# Editing a minibinder against a bacterial NIPSNAP domain

The target is a bacterial NIPSNAP domain-containing protein, and the binder is a helical design of 78 residues. All structures and binding outcomes here come from computation, not experiment.

Target sequence: MRQYQLRNYYFSSSSAAADYLLRWRLHVDSLKIFNVETHGFFSASKEPNRVVALVSYPSGANPDDVIGAYMKSEEFKADMSGFDMLQMERVETLLLTPDTNSPLY

Starting design: GSKLTPEEIAKAAEELVDEARKNGDSESLRENLKELIKTNDKKALDEAIKAFLKEQSKGVLAALLAMFLSEEEEEEED

Predicted structure:
Amino acid sequence: MRQYQLRNYYFSSSSAAADYLLRWRLHVDSLKIFNVETHGFFSASKEPNRVVALVSYPSGANPDDVIGAYMKSEEFKADMSGFDMLQMERVETLLLTPDTNSPLY
Amino acid sequence: GSKLTPEEIAKAAEELVDEARKNGDSESLRENLKELIKTNDKKALDEAIKAFLKEQSKGVLAALLAMFLSEEEEEEED
Repeated sequence: MRQYQLRNYYFSSSSAAADYLLRWRLHVDSLKIFNVETHGFFSASKEPNRVVALVSYPSGANPDDVIGAYMKSEEFKADMSGFDMLQMERVETLLLTPDTNSPLY
Repeated sequence: GSKLTPEEIAKAAEELVDEARKNGDSESLRENLKELIKTNDKKALDEAIKAFLKEQSKGVLAALLAMFLSEEEEEEED
């Protein structure tokens, strides 16, 4: 069973959120190198400063270790080139255990 | 100076980011984070990054430390 994680990113401006959403197109591929699968990335319909992503990790992996390694990678650095990290105000995550009847497991 | 514990590193990084946000001073943040990284053990820095990842709302601090730690490691290879 893969470990799922809902990731919420909050930005100081809607333009930063929109820019970050575009970078998720790159993250889909760069995260695969780290065995992280992206199941969706979204703008939040009534919150223009928020981006949401759903990812999953291998069952035996530690999600924090995987994300830590990813953030040190040249792939992540390239994905984030030119992005002002001070506009990203916080990241909130929720680990999810899929039900055996869920379409994602 | 003595080396900081992972908890002290985390607090220092948090304070640097808070100050940079108040002042809008990304360049000062970059210089101060690089200094924090240069003056502390890589193992303690890695533990601070892991601690930030475990805490809700602190993923930005983890990302900043990880990116600058990676940059510092490249400079040492030269």

Binder helix 4 lays V60, L64, A66 and M67 against a largely hydrophobic surface that includes target M71, F76, M85 and M88. Binder A20 and L29 meet target L86, while binder D46 and E74 form salt bridges with target K72 and K77, respectively. Each mutant is compared with the template, the best design so far. Residues are the binder's unless marked as the target's.

## Mutant 1

S70V with E74D leaves predicted binding about the same, so the template stays. Valine still touches target K72 but lacks serine's hydrogen bond to its backbone. Aspartate keeps both the salt bridge to target K77 and the like-charge approach to target E74.

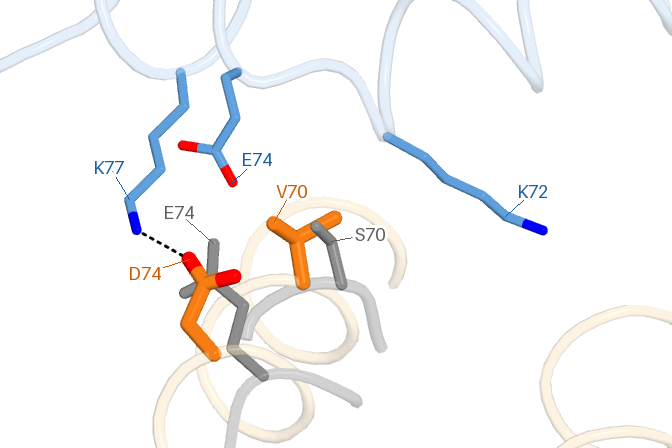
S70V and E74D near target K72, E74 and K77, with old side chains gray, new ones orange and target residues blue. Dashes in these pictures mark polar contacts in a single prediction; the discussion ignores those that don't recur across predictions.

## Mutant 2

The mutant with K58R, A62M, L64Y and M67R is predicted to bind more weakly. No reliable pose emerges, so its contacts are unknown. Arginine may be a poor substitute for the methionine that lay against target F76.

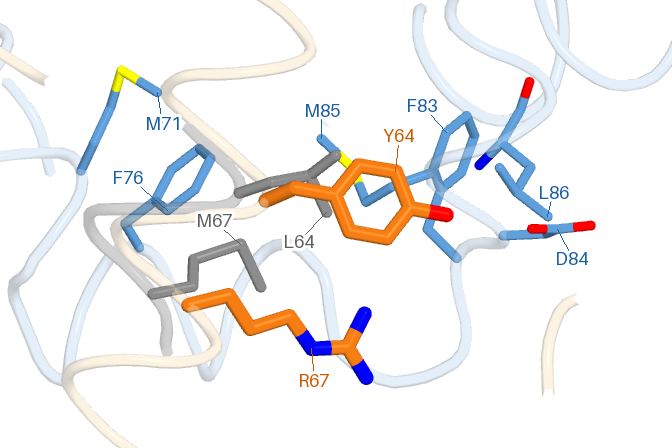
L64Y and M67R with target M71, F76, M85 and L86.

## Mutant 3

L53P, V60Y and L69E together give weaker predicted binding and an uncertain pose. Proline could disrupt helix 3 where leucine met target D64 and M71, and tyrosine may overfill valine's place against target M88 and R90.

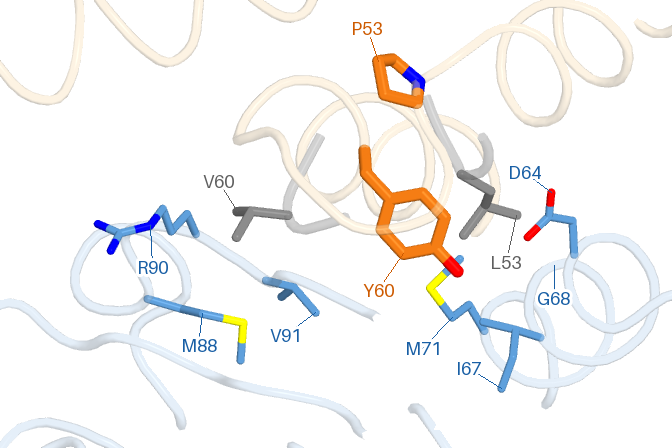
V60Y and L53P overlaid on the template's pose, near target D64, M71, M88 and R90.

## Mutant 4

With A20V, K54A, L64F and E71M, the design is predicted to bind more weakly and cannot be placed with confidence. The side chains facing target L86 and M85, at 20 and 64, both grow, so crowding is possible.

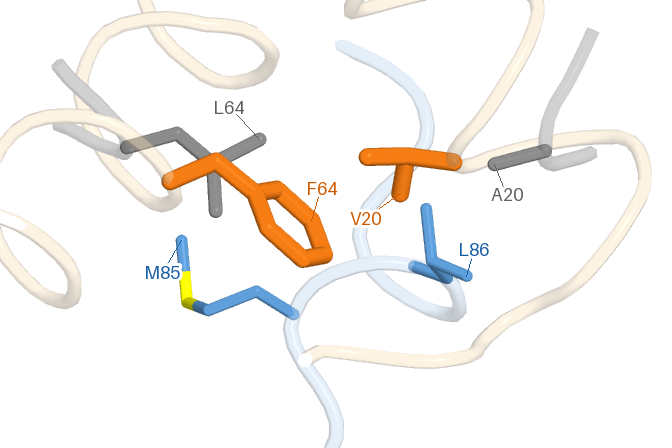
L64F and A20V overlaid on the template's pose, beside target M85 and L86.

## Mutant 5

L29R plus A62P weakens predicted binding, leaving no dependable pose. A charge replaces the leucine that met target L86, and proline enters helix 4; either could be responsible.

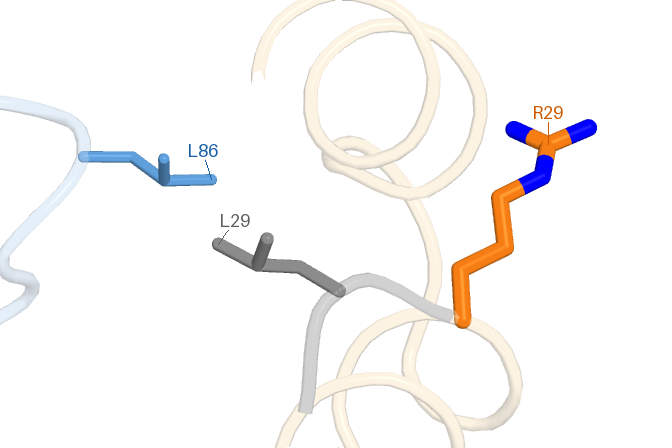
L29R overlaid on the template's pose, next to target L86.

## Mutant 6

Combining I49V, L53E and E74N yields a design predicted to bind more weakly, its placement unresolved. Glutamate at 53 might be repelled by target D64, and neutral asparagine cannot form the salt bridge to target K77.

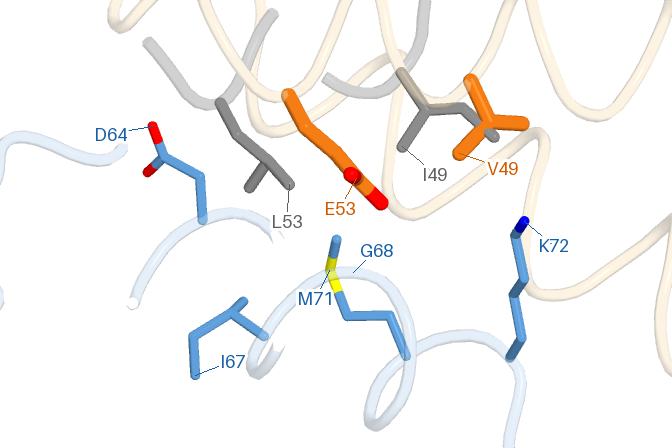
L53E and I49V with target D64, G68, M71 and K72.

## Mutant 7

The L64I, M67L mutant is predicted to bind more tightly and becomes the template. I64 keeps the contact with target M85. Where methionine met only target F76, L67 also reaches target K77, M80 and M85, although S70 stops packing against target K72. Branched side chains may fill this hydrophobic patch better, but neither edit is tested alone.

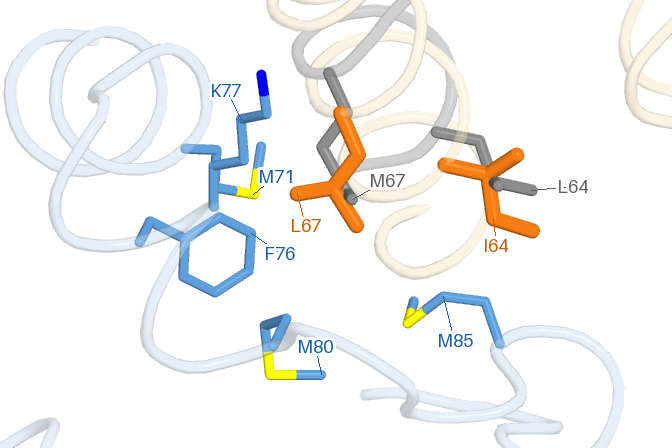
M67L and L64I among target F76, K77, M80 and M85.

## Mutant 8

I49H and K58A make a design predicted to bind more weakly. Isoleucine only grazed target K72, whereas histidine rests against target G68 and K72. Position 58 has no stable target contact either way, so the contacts do not explain the loss.

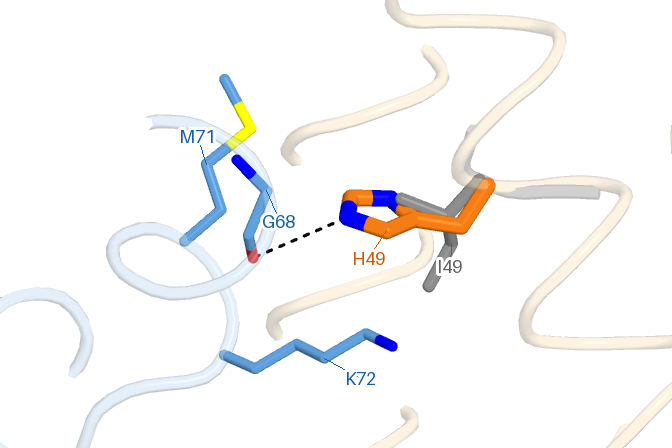
I49H beside target G68, M71 and K72.

## Mutant 9

Predicted binding weakens with R21I, I64M and E71H. M64 adds target L86, H71 hydrogen bonds to target K77, and K50 gains a salt bridge with target D65. However, I21 cannot make arginine's hydrogen bond to the target M88 backbone, a loss that may outweigh the gains.

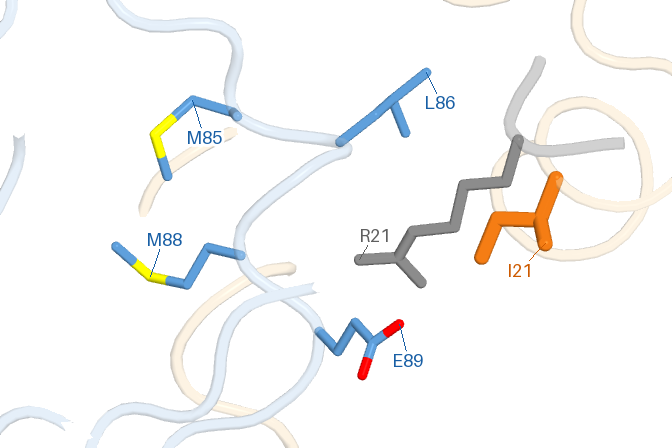
R21I near target L86, M88 and E89.

## Mutant 10

A62H, A63Y and L67R produce a mutant predicted to bind much more weakly, with no trustworthy pose. Two alanines by target M71 become rings, and a charge replaces leucine in the hydrophobic patch, plausibly spoiling the fit of helix 4.

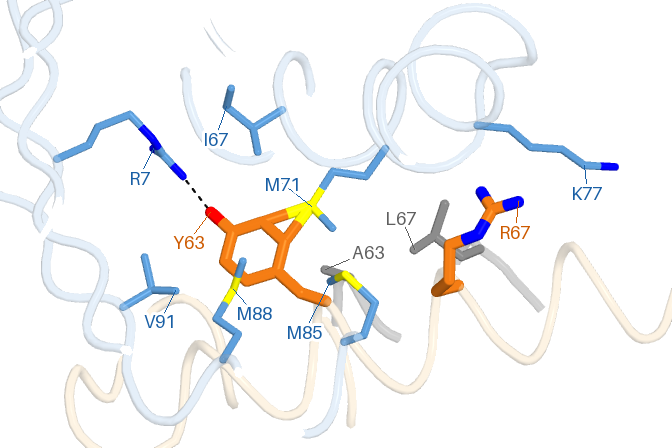
L67R and A63Y with target M71, K77, M85 and M88.

## Mutant 11

Together, I49H, A66G and E74D are predicted to make the design bind much more tightly, and all enter the template. H49 again meets target G68 and K72, and D74 keeps its salt bridge. G66 retains only a glancing contact with target M71, but L53 gains target G68, and L69 and S70 settle against target K72.

Removing alanine's methyl group may let the helices sit closer. The other two edits brought no gain in earlier combinations, which points toward A66G without isolating it.

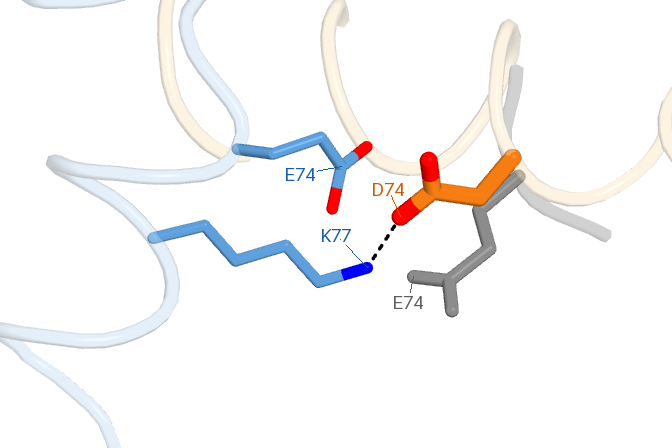
E74D facing target E74 and K77.

## Mutant 12

The H49F, L69M pair is predicted to bind more weakly. Phenylalanine adds target M71, but L53 loses it. M69 only brushes target K72, and S70 loses both its packing and its hydrogen bond there. The larger ring may displace neighbours, or methionine may support target K72 less well.

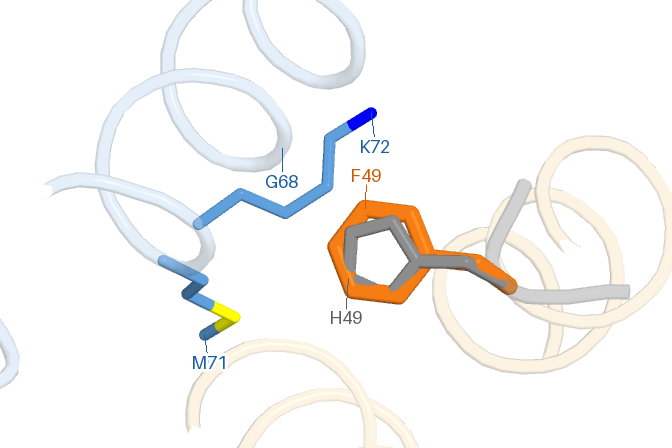
H49F against target G68, M71 and K72.

## Mutant 13

With G59E, S70V, D74E and E77R, the design is predicted to bind more tightly, making it the new template. Glycine hardly reached target M71; E59 lies against target M71 and V91 and forms a salt bridge with target R7. R77, at a previously unengaged position, pairs with target E74. V70 trades serine's hydrogen bonds for packing along target K72 through E74 and K77, while binder E74 keeps the bridge to target K77. The new charge pairs are plausible contributors.

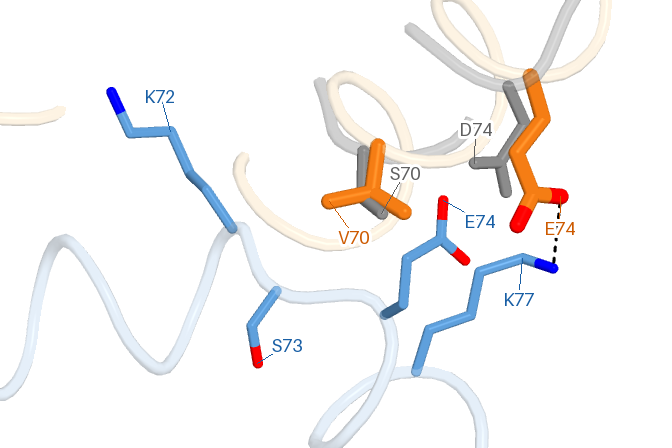
S70V and D74E alongside target K72, S73, E74 and K77.

## Mutant 14

V60I with A62L is predicted to bind far more weakly, and its pose is unreliable. Both edits keep hydrophobic character but add bulk, suggesting little spare room near target M88 and R90, near target M71, or within the binder itself.

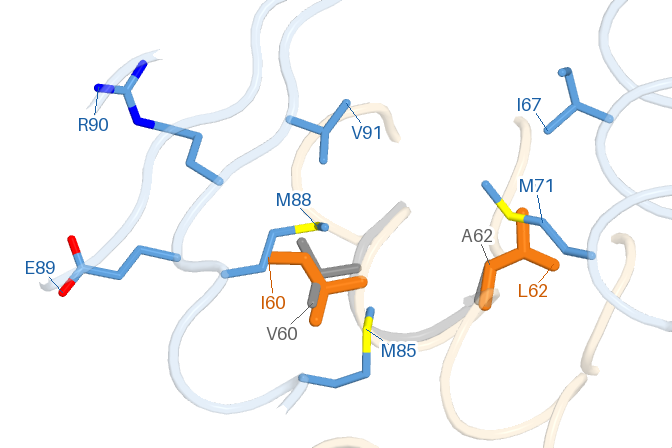
V60I and A62L near target M71, M88 and R90.

## Mutant 15

V60S, L67W and V70H lead to much weaker predicted binding. S60 hydrogen bonds to the target E89 backbone but loses target R90. W67 touches target K77 and M80 while giving up target F76 and M85, and A63 also loses target F76. H70 adds hydrogen bonds to target K72 and E74, yet the polar gains apparently cannot replace the hydrophobic fit.

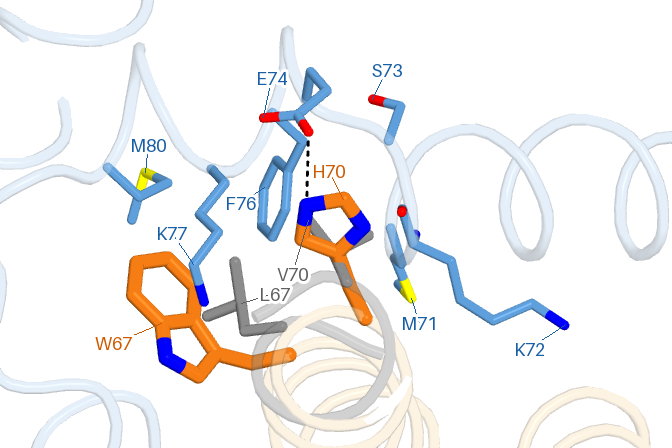
V70H and L67W with target K72, E74, F76, K77 and M80.

## Mutant 16

Carrying A63R and I64M, the binder is predicted to bind much more weakly and has no credible placement. Alanine sat against target M71 and F76, a spot probably too tight and nonpolar for arginine.

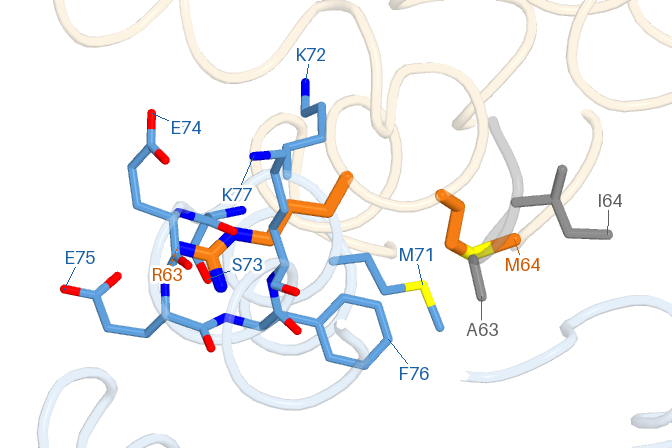
A63R and I64M overlaid on the template's pose, near target M71 and F76.

## Mutant 17

D46V, E59K and E74A sharply weaken predicted binding and leave the pose in doubt. They remove the acids paired with target K72, R7 and K77, respectively, suggesting that these salt bridges matter collectively.

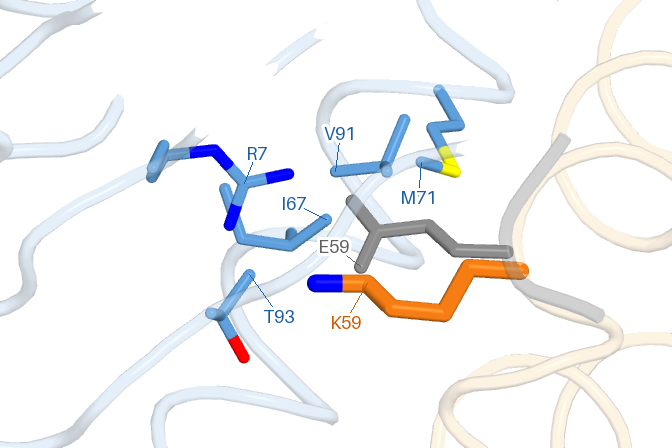
E59K overlaid on the template's pose, by target R7, M71 and V91.

## Mutant 18

The mutant bearing E72V and E74D is predicted to bind more tightly and takes over as template. Position 72 makes no lasting target contact before or after. D74 keeps the salt bridge to target K77, though it and E71 stop packing there, and L67 regains target M80. These small shifts do not clearly explain the gain.

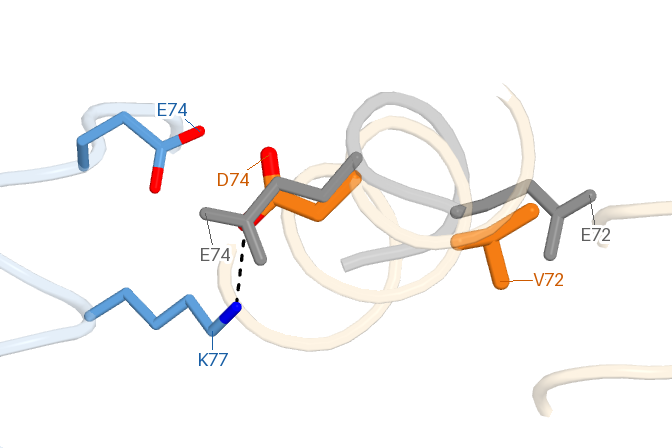
E74D and E72V with target E74 and K77.

## Mutant 19

After Q56H and E59K, the design is predicted to bind more weakly. H56 keeps target E92 but loses glutamine's hydrogen bonds to target T93. K59 touches target V91 and T93 but forfeits target M71 and the salt bridge with target R7. Both edits remove polar links to the target's strands, a likely cause.

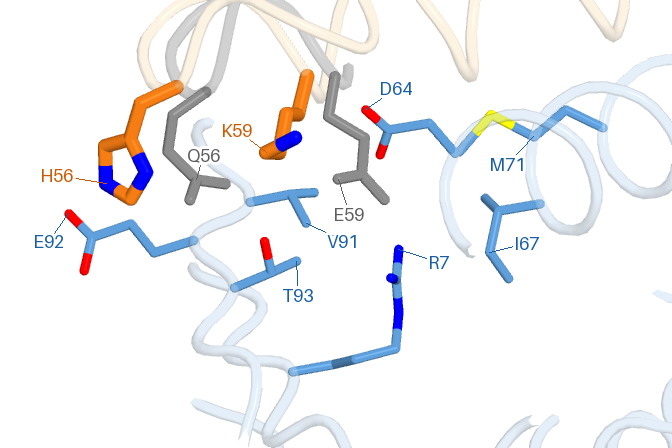
E59K and Q56H near target R7, V91, E92 and T93.

## The final design

Mutant 18 is the best overall, with a confidently modelled interface, and is predicted to bind much more tightly than the start. It carries I49H, G59E, L64I, A66G, M67L, S70V, E72V, E74D and E77R.

Final sequence: GSKLTPEEIAKAAEELVDEARKNGDSESLRENLKELIKTNDKKALDEAHKAFLKEQSKEVLAAILGLFLVEVEDEERD

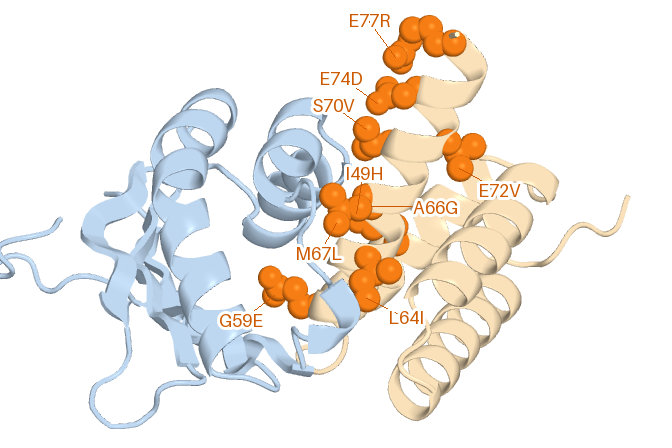
The final complex, with the target pale blue, the binder pale orange and side chains that differ from the start as orange spheres.

## What this target wants

The predictions favor a close-fitting helix 4, with compact hydrophobic side chains at V60, A63, I64 and L67 against target M71, F76, M80, M85 and M88. Small residues at 62 and 66 accompany that fit, while H49, L69 and V70 surround target K72, L53 meets target M71, and A20 and L29 cover target L86.

Around this core, they favor complementary charges: acids at 46, 59 and 74 for target K72, R7 and K77, and arginine at 77 for target E74. Either acid can serve at 74. R21 and Q56 supply hydrogen bonds to the target's backbone.

Since edits came in groups, the warnings are inferences. The predictions disfavor extra bulk at 60, 62 and 63, aromatic rings at 64 and 67, charges at hydrophobic contacts, prolines within helices, and loss of the polar anchors. Added contacts alone do not ensure tighter predicted binding.